# Mutations in a minibinder against a Bacillota twitching mobility protein

Target, twitching mobility protein: MQLSLVLTAVVSQQLVPSVDGYMIPAFEVMTVTPAIRNMIRDGKIPQIDGVIHSSTGQAMYSMDSSLLTLYREQEITKETALTYASNPEMLGRKL

Starting binder, 82 residues: EYREFDFPFPGDDYSISIEFDPDSGEVKIKRRRVRLDDEEAERFQKLLFILEIDLETNEAYVFVFNPDSDEIIRSLHFELSQ

Structure prediction before any mutation:
């Protein structure tokens, strides 16, 4: 892993209840900045979740976009999307 | 151009396919519905996947961590599909 061509990504997952009684994962994807890579090397993994939530310019695919997609695909209810949203007020405007 | 990999989760009936384009940085995730008991649902409710992709060897390393419980779920190493 110490090679110069190593790419690092962080994927945040939460499971949300689907309309048919199963759980379905929602994802947020970010590419790693030097700061996040240093946190991984230093073993500061629990702190990465907080950095992801505060860093909007680094996310390639947000949690709320994932929830919106699942709602539009009729996999989850509107209530479920809002319950699990990072920003329920903004997501609610799009439902 | 997308590179794709699959990896199984604990419980064997839950897997994630991730497609990653190193040039554009675009990621696509294919998801499955899963049926879990209450303990599994709590354990896997929130996870972080830390992916390290070695473009010279065409291999991926995945570290799976539950940030709420501080549990390390799994460490995986596998070759990329392309």
């Amino acid at each position: 892993m110490q090679l110069s061509l190593v790419l690092t990504a962080v994927v945040s997952q939460q499971l949300v209840p689907s309309v048919d009684g199963y759980m379905i994962p929602a994802f947020e994807v970010m590419t790693v900045t030097p700061a996040i890579r240093n946190m991984i090397r230093d073993g500061k993994i629990p702190q990465i979740d907080g950095v992801i939530h505060s860093s909007t310019g680094q996310a390639m695919y947000s949690m709320d976009s994932s929830l919106l997609t699942l709602y539009r695909e009729q996999e989850i209810t509107k209530e479920t999307a809002l319950t699990y949203a990072s920003n329920p007020e903004m997501l609610g405007r799009k439902l | 151009e997308y590179r794709e990999f699959d990896f199984p989760f604990p419980g064997d009936d839950y897997s994630i396919s991730i497609e990653f384009d190193p040039d554009s940085g675009e990621v696509k995730i294919k998801r499955r519905r899963v049926r879990l008991d209450d303990e599994e649902a709590e354990r896997f409710q929130k996870l972080l996947f830390i992916l390290e992709i070695d473009l010279e060897t065409n291999e991926a390393y995945v570290f799976v961590f539950n940030p709420d419980s501080d549990e390390i779920i799994r460490s995986l190493h596998f070759e990329l599909s392309q």

Binder residues 45 to 55 run along target residues Leu5 to Leu15, pairing backbone to backbone as in a β-sheet. Neighbouring binder strands cover target Val11 and Phe27, and a binder loop reaches target Asp20, Tyr22 and Glu75. All structures and changes in binding are computed, not measured.

Each design is compared with the reference, the best binder so far. Mutations are always in the binder, and the residues they contact are the target's.

## Design 1

Leu36 to Phe and Lys46 to Thr replace residues that graze target Leu15 and Gln14, respectively. The pair appears to leave predicted binding unchanged and is not kept. Phe36 packs against Leu15 and Met23 and Thr46 hydrogen-bonds to Gln14, but binder Tyr14 and Val34 lose contacts, which may offset the gains.

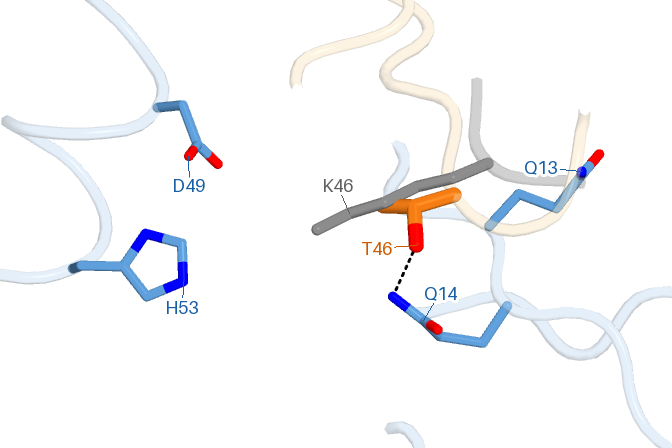
Lys46 to Thr near target Gln13 and Gln14, with the old side chain gray, the new one orange and target residues blue. Here and below, any dashes link polar atoms that lie close in one sampled model; the text follows the consensus of the predictions, so the two can differ.

## Design 2

Leu36, at the edge of target Leu15, becomes Val, and Gln45, hydrogen-bonded to Leu15, becomes Ala. The binder is predicted to rank alongside the reference, which stands. Val36 rests on Met23. Ala45 preserves the backbone pairing, suggesting that the Gln side chain is dispensable.

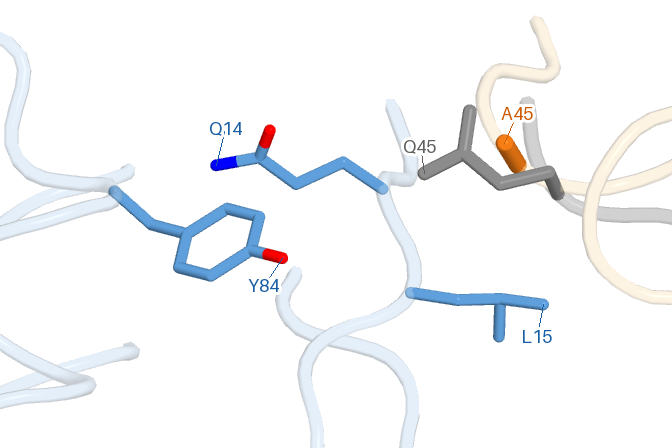
Gln45 to Ala beside target Gln14 and Leu15.

## Design 3

Here Arg32 to Pro, Gln45 to Arg and Leu51 to Ile are examined. Arg32 brushes target Pro25, while Gln45 and Leu51 pair with the backbone of Leu15 and Ala9. Predicted binding is enhanced, and this design becomes the reference.

Both backbone pairings persist, Pro32 packs on Phe27, and binder Arg35 gains a salt bridge to Asp20 as binder Arg33 loses one. Proline may stiffen the loop and Ile favors strands, but no single mutation can be credited.

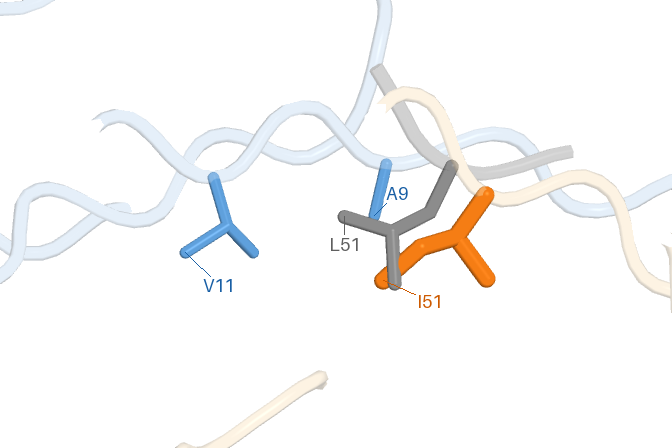
Leu51 to Ile beside target Ala9 and Val11.

## Design 4

Arg31, salt-bridged to target Glu73 and Glu75, becomes Tyr, and Leu47, lying against Gln13, becomes Phe. Together they give a severely compromised predicted affinity and are dropped. Tyr31 hydrogen-bonds to Tyr61 and Ser66 but cannot balance the acidic residues. Phe47 loses its packing, and binder Arg45 unpairs from Leu15, so either site could be responsible.

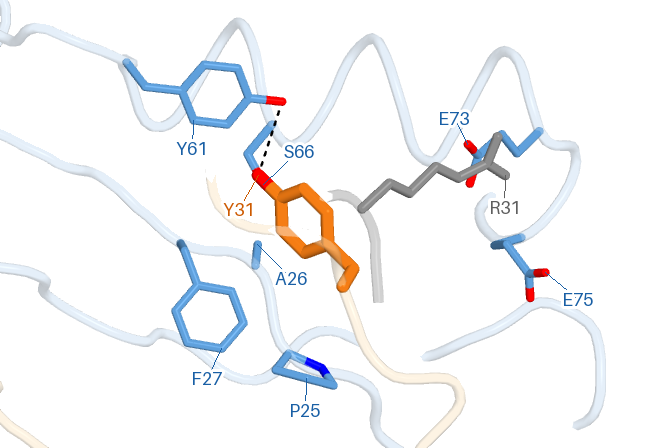
Arg31 to Tyr among target Phe27, Tyr61, Ser66, Glu73 and Glu75.

## Design 5

Lys46 to Ala, Glu52 to Ala and Asp54 to Phe remove charges that only skim target Gln13, Leu7 and Val6, respectively. Predicted binding goes down, and the reference stands. Phe54 packs on Ser4 and Val6, while both alanines make little contact. These contacts do not explain the decline.

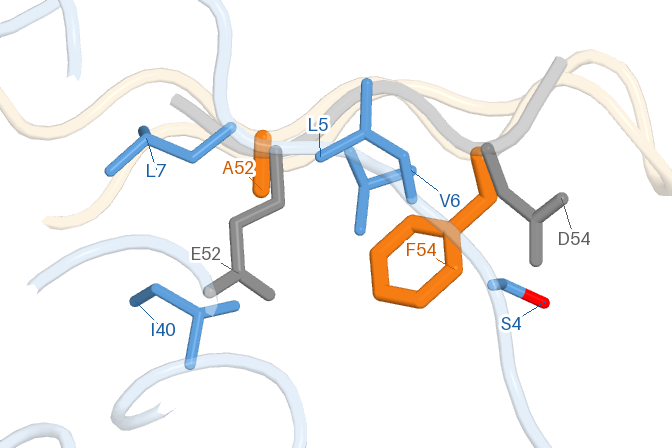
Asp54 to Phe and Glu52 to Ala near target Ser4, Val6 and Leu7, with the old binder laid onto the new pose.

## Design 6

Ile29 to Glu, Ala41 to Leu and Leu47 to Ile alter residues resting on target Val11 and Phe27, on Met23, and on Gln13, respectively. The computed change in binding is a decrease, so none is kept. Leu41 and Ile47 retain their partners, but Glu29 leaves Val11 and hydrogen-bonds to Tyr61. A charge on this hydrophobic patch is a plausible cost.

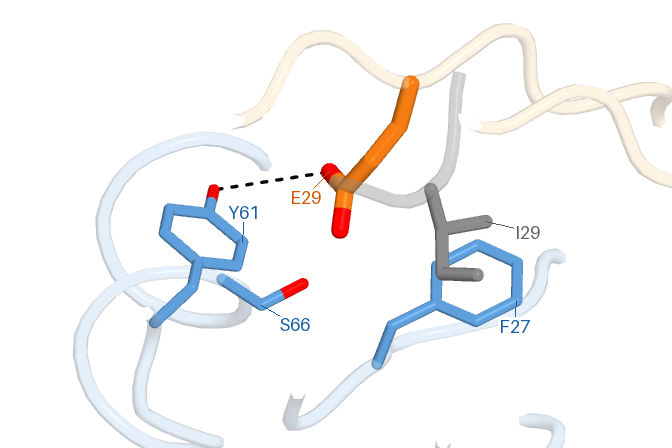
Ile29 to Glu near target Phe27 and Tyr61, with the old binder laid onto the new pose.

## Design 7

Arg35, which bridges to target Asp20 and Glu75 and packs on Tyr22 and Ile24, becomes Ile, as does Ala41, next to Met23. The pair appears to impair predicted binding and is dropped. Ile41 still meets Met23, but Ile35 retains only Tyr22. The lost charge pairing may matter, although binder Arg33 picks up Asp20.

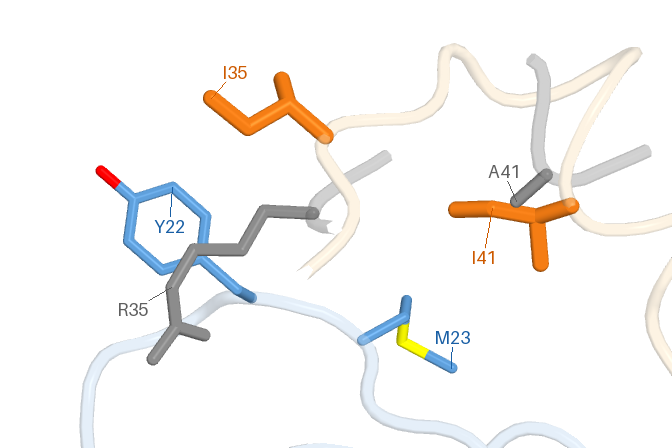
Arg35 to Ile and Ala41 to Ile beside target Tyr22 and Met23, with the old binder laid onto the new pose.

## Design 8

Leu55 to Glu changes a residue that pairs with target Leu5 and packs on Leu5 and Leu7; Glu56 to Ile changes one that scarcely reaches Leu5. The binder likely ranks level with the reference in predicted binding, and neither is kept. Both positions lose stable contact, perhaps offset by a new salt bridge from binder Arg33 to Glu75.

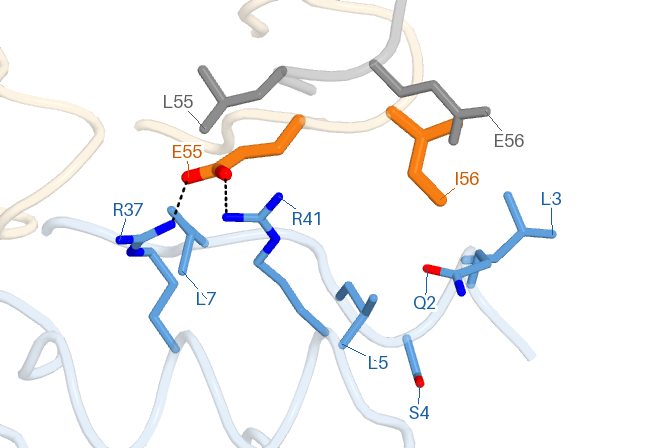
Leu55 to Glu and Glu56 to Ile near target Leu5 and Leu7.

## Design 9

Here Arg35 to Phe and Glu52 to Val are examined. Arg35 bridges to target Asp20 and Glu75, and Glu52 grazes Leu7. Predicted binding is diminished, and the reference stands. Val52 packs on Leu7 and Phe35 on Tyr22. As in design 7, a hydrophobic residue at 35 forfeits the salt bridges, a likely cost.

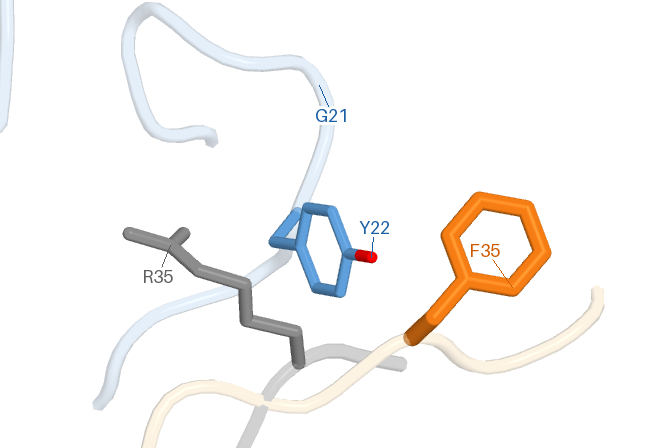
Arg35 to Phe beside target Tyr22, with the old binder laid onto the new pose.

## Design 10

Phe49 to Tyr, Ile50 to Tyr and Leu55 to Thr replace residues packed on target Val11, on Ile40, and on Leu5 and Leu7, respectively. Predicted affinity is conserved, and the reference is unchanged. Tyr49 adds a hydrogen bond to Gln13, Tyr50 still covers Ile40, and Thr55 still meets Leu7. The intact backbone pairing probably explains this tolerance.

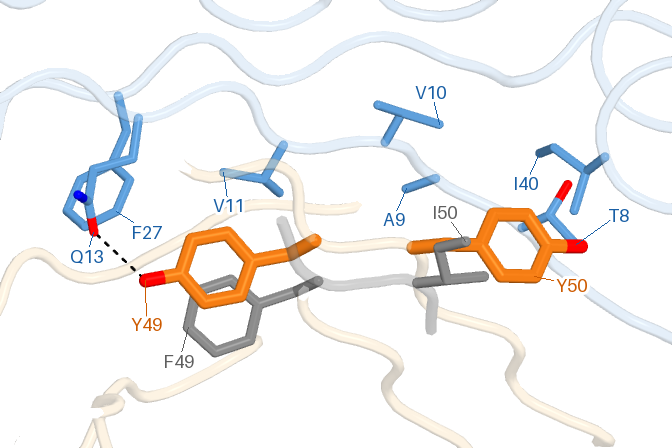
Phe49 to Tyr and Ile50 to Tyr near target Val11, Gln13 and Ile40.

## Design 11

Glu26, with no lasting target contact, becomes Asp, and Leu36, which packs on target Leu15 and pairs with Met23, becomes Met. Predicted binding falls, and both are dropped. Asp26 just reaches Met60, while Met36 keeps the pairing but leaves Leu15. That packing is also lost in design 8 without penalty, so the cause is unclear.

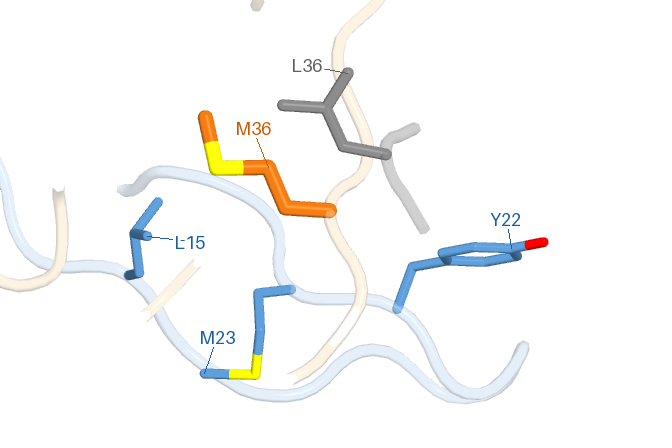
Leu36 to Met near target Leu15 and Met23.

## Design 12

Ile29, on target Val11 and Phe27, becomes Pro, and Arg45, paired with Leu15, becomes Lys. The computed effect on binding is negligible, and the reference stands. Pro29 covers the same patch plus Val29, and Lys45 keeps the backbone bond, so each seems to fill its predecessor's role.

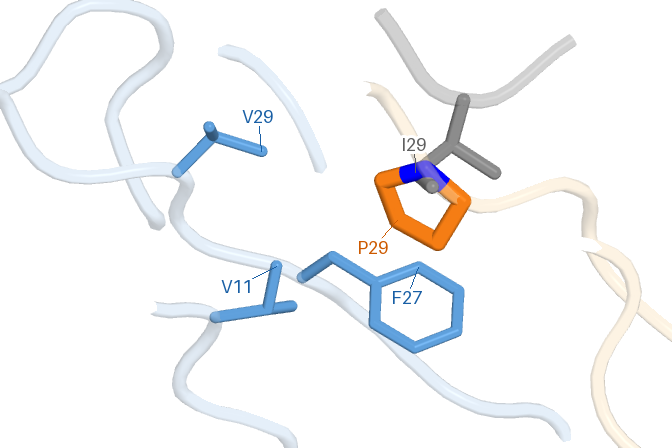
Ile29 to Pro against target Val11, Phe27 and Val29.

## Design 13

Asp38 to Ile and Glu56 to Val replace acidic residues in slight contact with target Met23 and Leu5, respectively. The pair appears to improve predicted binding, and this design becomes the reference. Ile38 has no stable partner, and Val56 only skims Ser4 and Leu5. Binder Phe65 gains packing on Pro46, and removing negative charge may help, but the local contacts offer no explanation.

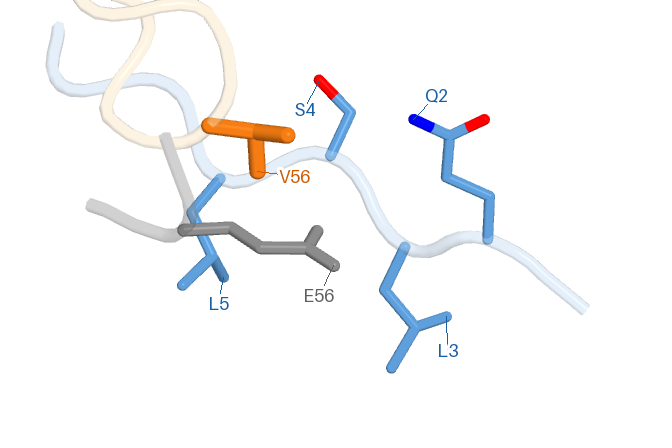
Glu56 to Val near target Ser4 and Leu5.

## Design 14

Arg31, salt-bridged to target Glu73, becomes Ser, and Leu55, against Leu5 and Leu7, becomes Phe. The binder is predicted to rank below the reference, and neither is kept. Ser31 touches Phe27 but gives up the bridge, Phe55 detaches, and binder Pro32 loses its packing. With design 4, this suggests that the charge at 31 is useful.

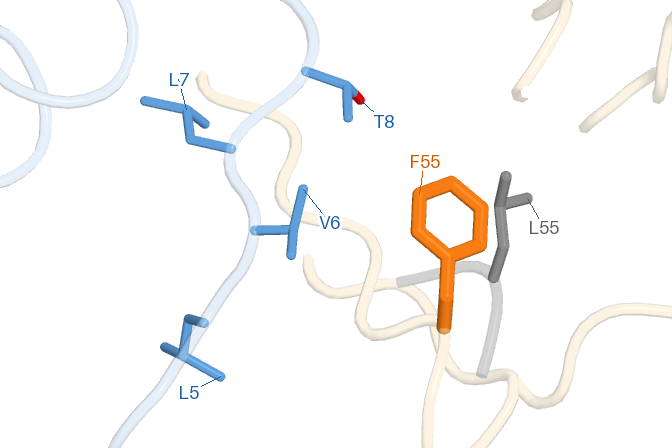
Leu55 to Phe near target Leu5 and Leu7.

## Design 15

Here Ile16 to Glu and Glu52 to Ile are examined. Ile16 packs on target Phe27, and Glu52 lightly touches Leu7 and Ile40. Predicted binding is greatly diminished, and the reference stands. Ile52 settles on Ile40, but Glu16 leaves Phe27, and binder Tyr14 and Phe44 lose their hydrogen bonds to Gln13. The new charge may disrupt this hydrophobic region, though every design replacing Glu52 also fares worse.

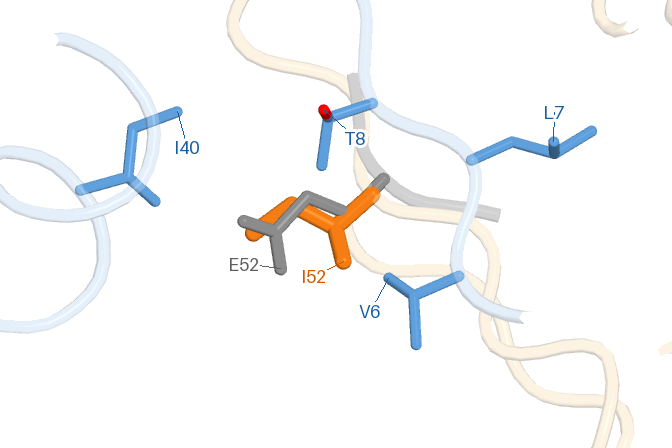
Glu52 to Ile near target Leu7 and Ile40.

## Design 16

Lys28, without a steady partner, becomes Arg, and Ile29, on target Val11 and Phe27, becomes Pro. Predicted affinity is compromised, and both are dropped. Arg28 grazes Val29, and Pro29 packs as in the neutral design 12. The contacts do not account for the difference, which may reflect Arg28 or the changed background.

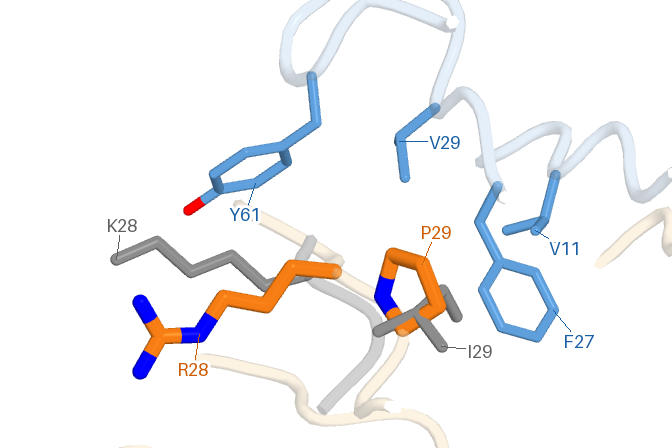
Ile29 to Pro and Lys28 to Arg near target Val11, Phe27 and Val29.

## Design 17

Glu26, at the fringe of target Met60, becomes Asp, and Leu55, on Leu5 and Leu7, becomes Glu. Predicted binding goes down, and the reference stands. Asp26 packs on Met60, while Glu55 keeps its backbone bond but sheds its packing. Glu55 is tolerated in design 8 and both Asp26 designs decline, so Asp26 may contribute.

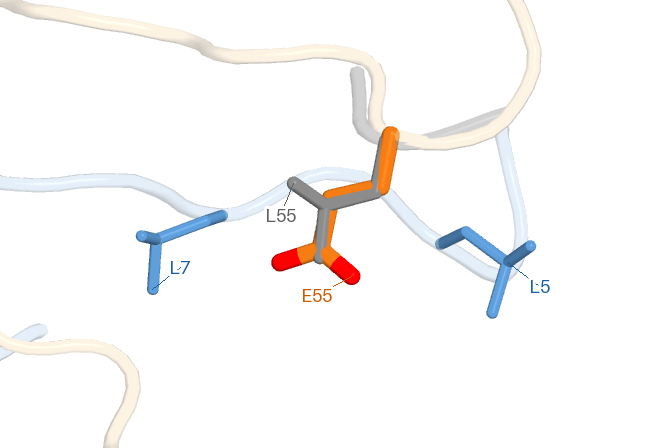
Leu55 to Glu beside target Leu5 and Leu7.

## Final design

Design 13 is the best overall, ranking far above the start in predicted binding, with a confidently modelled interface. It carries Arg32 to Pro, Asp38 to Ile, Gln45 to Arg, Leu51 to Ile and Glu56 to Val.

Final binder: EYREFDFPFPGDDYSISIEFDPDSGEVKIKRPRVRLDIEEAERFRKLLFIIEIDLVTNEAYVFVFNPDSDEIIRSLHFELSQ

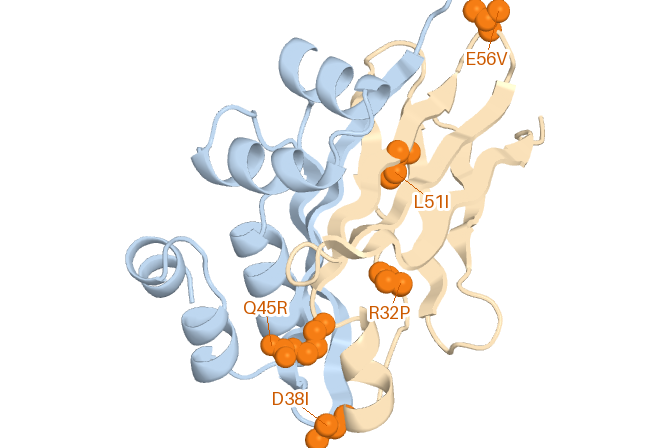
The final complex, with the target pale blue, the binder pale orange and the mutated side chains as orange spheres.

## What the target favors

The predictions favor continuous backbone pairing from binder positions 45, 47, 49, 51, 53 and 55 to target Leu15 through Leu5. Side chains there have some latitude, including Ala or Lys at 45, Tyr at 49 and Thr at 55. Nonpolar residues suit the flanking surfaces: binder Ile16, Ile29 and Pro32 on target Phe27, and binder Ile50, Phe63 and Phe65 on target Ile45. Arginines at binder positions 31 and 35 complement target Glu73, Asp20 and Glu75, while nonpolar residues at 38 and 56 are favored as a pair.

The predictions disfavor acids at binder positions 16 and 29 and the loss of either arginine. Designs that enlarge Ala41, replace Leu47 or Glu52, or shorten Glu26 also rank lower. Because every design combines mutations, these individual preferences remain inferences.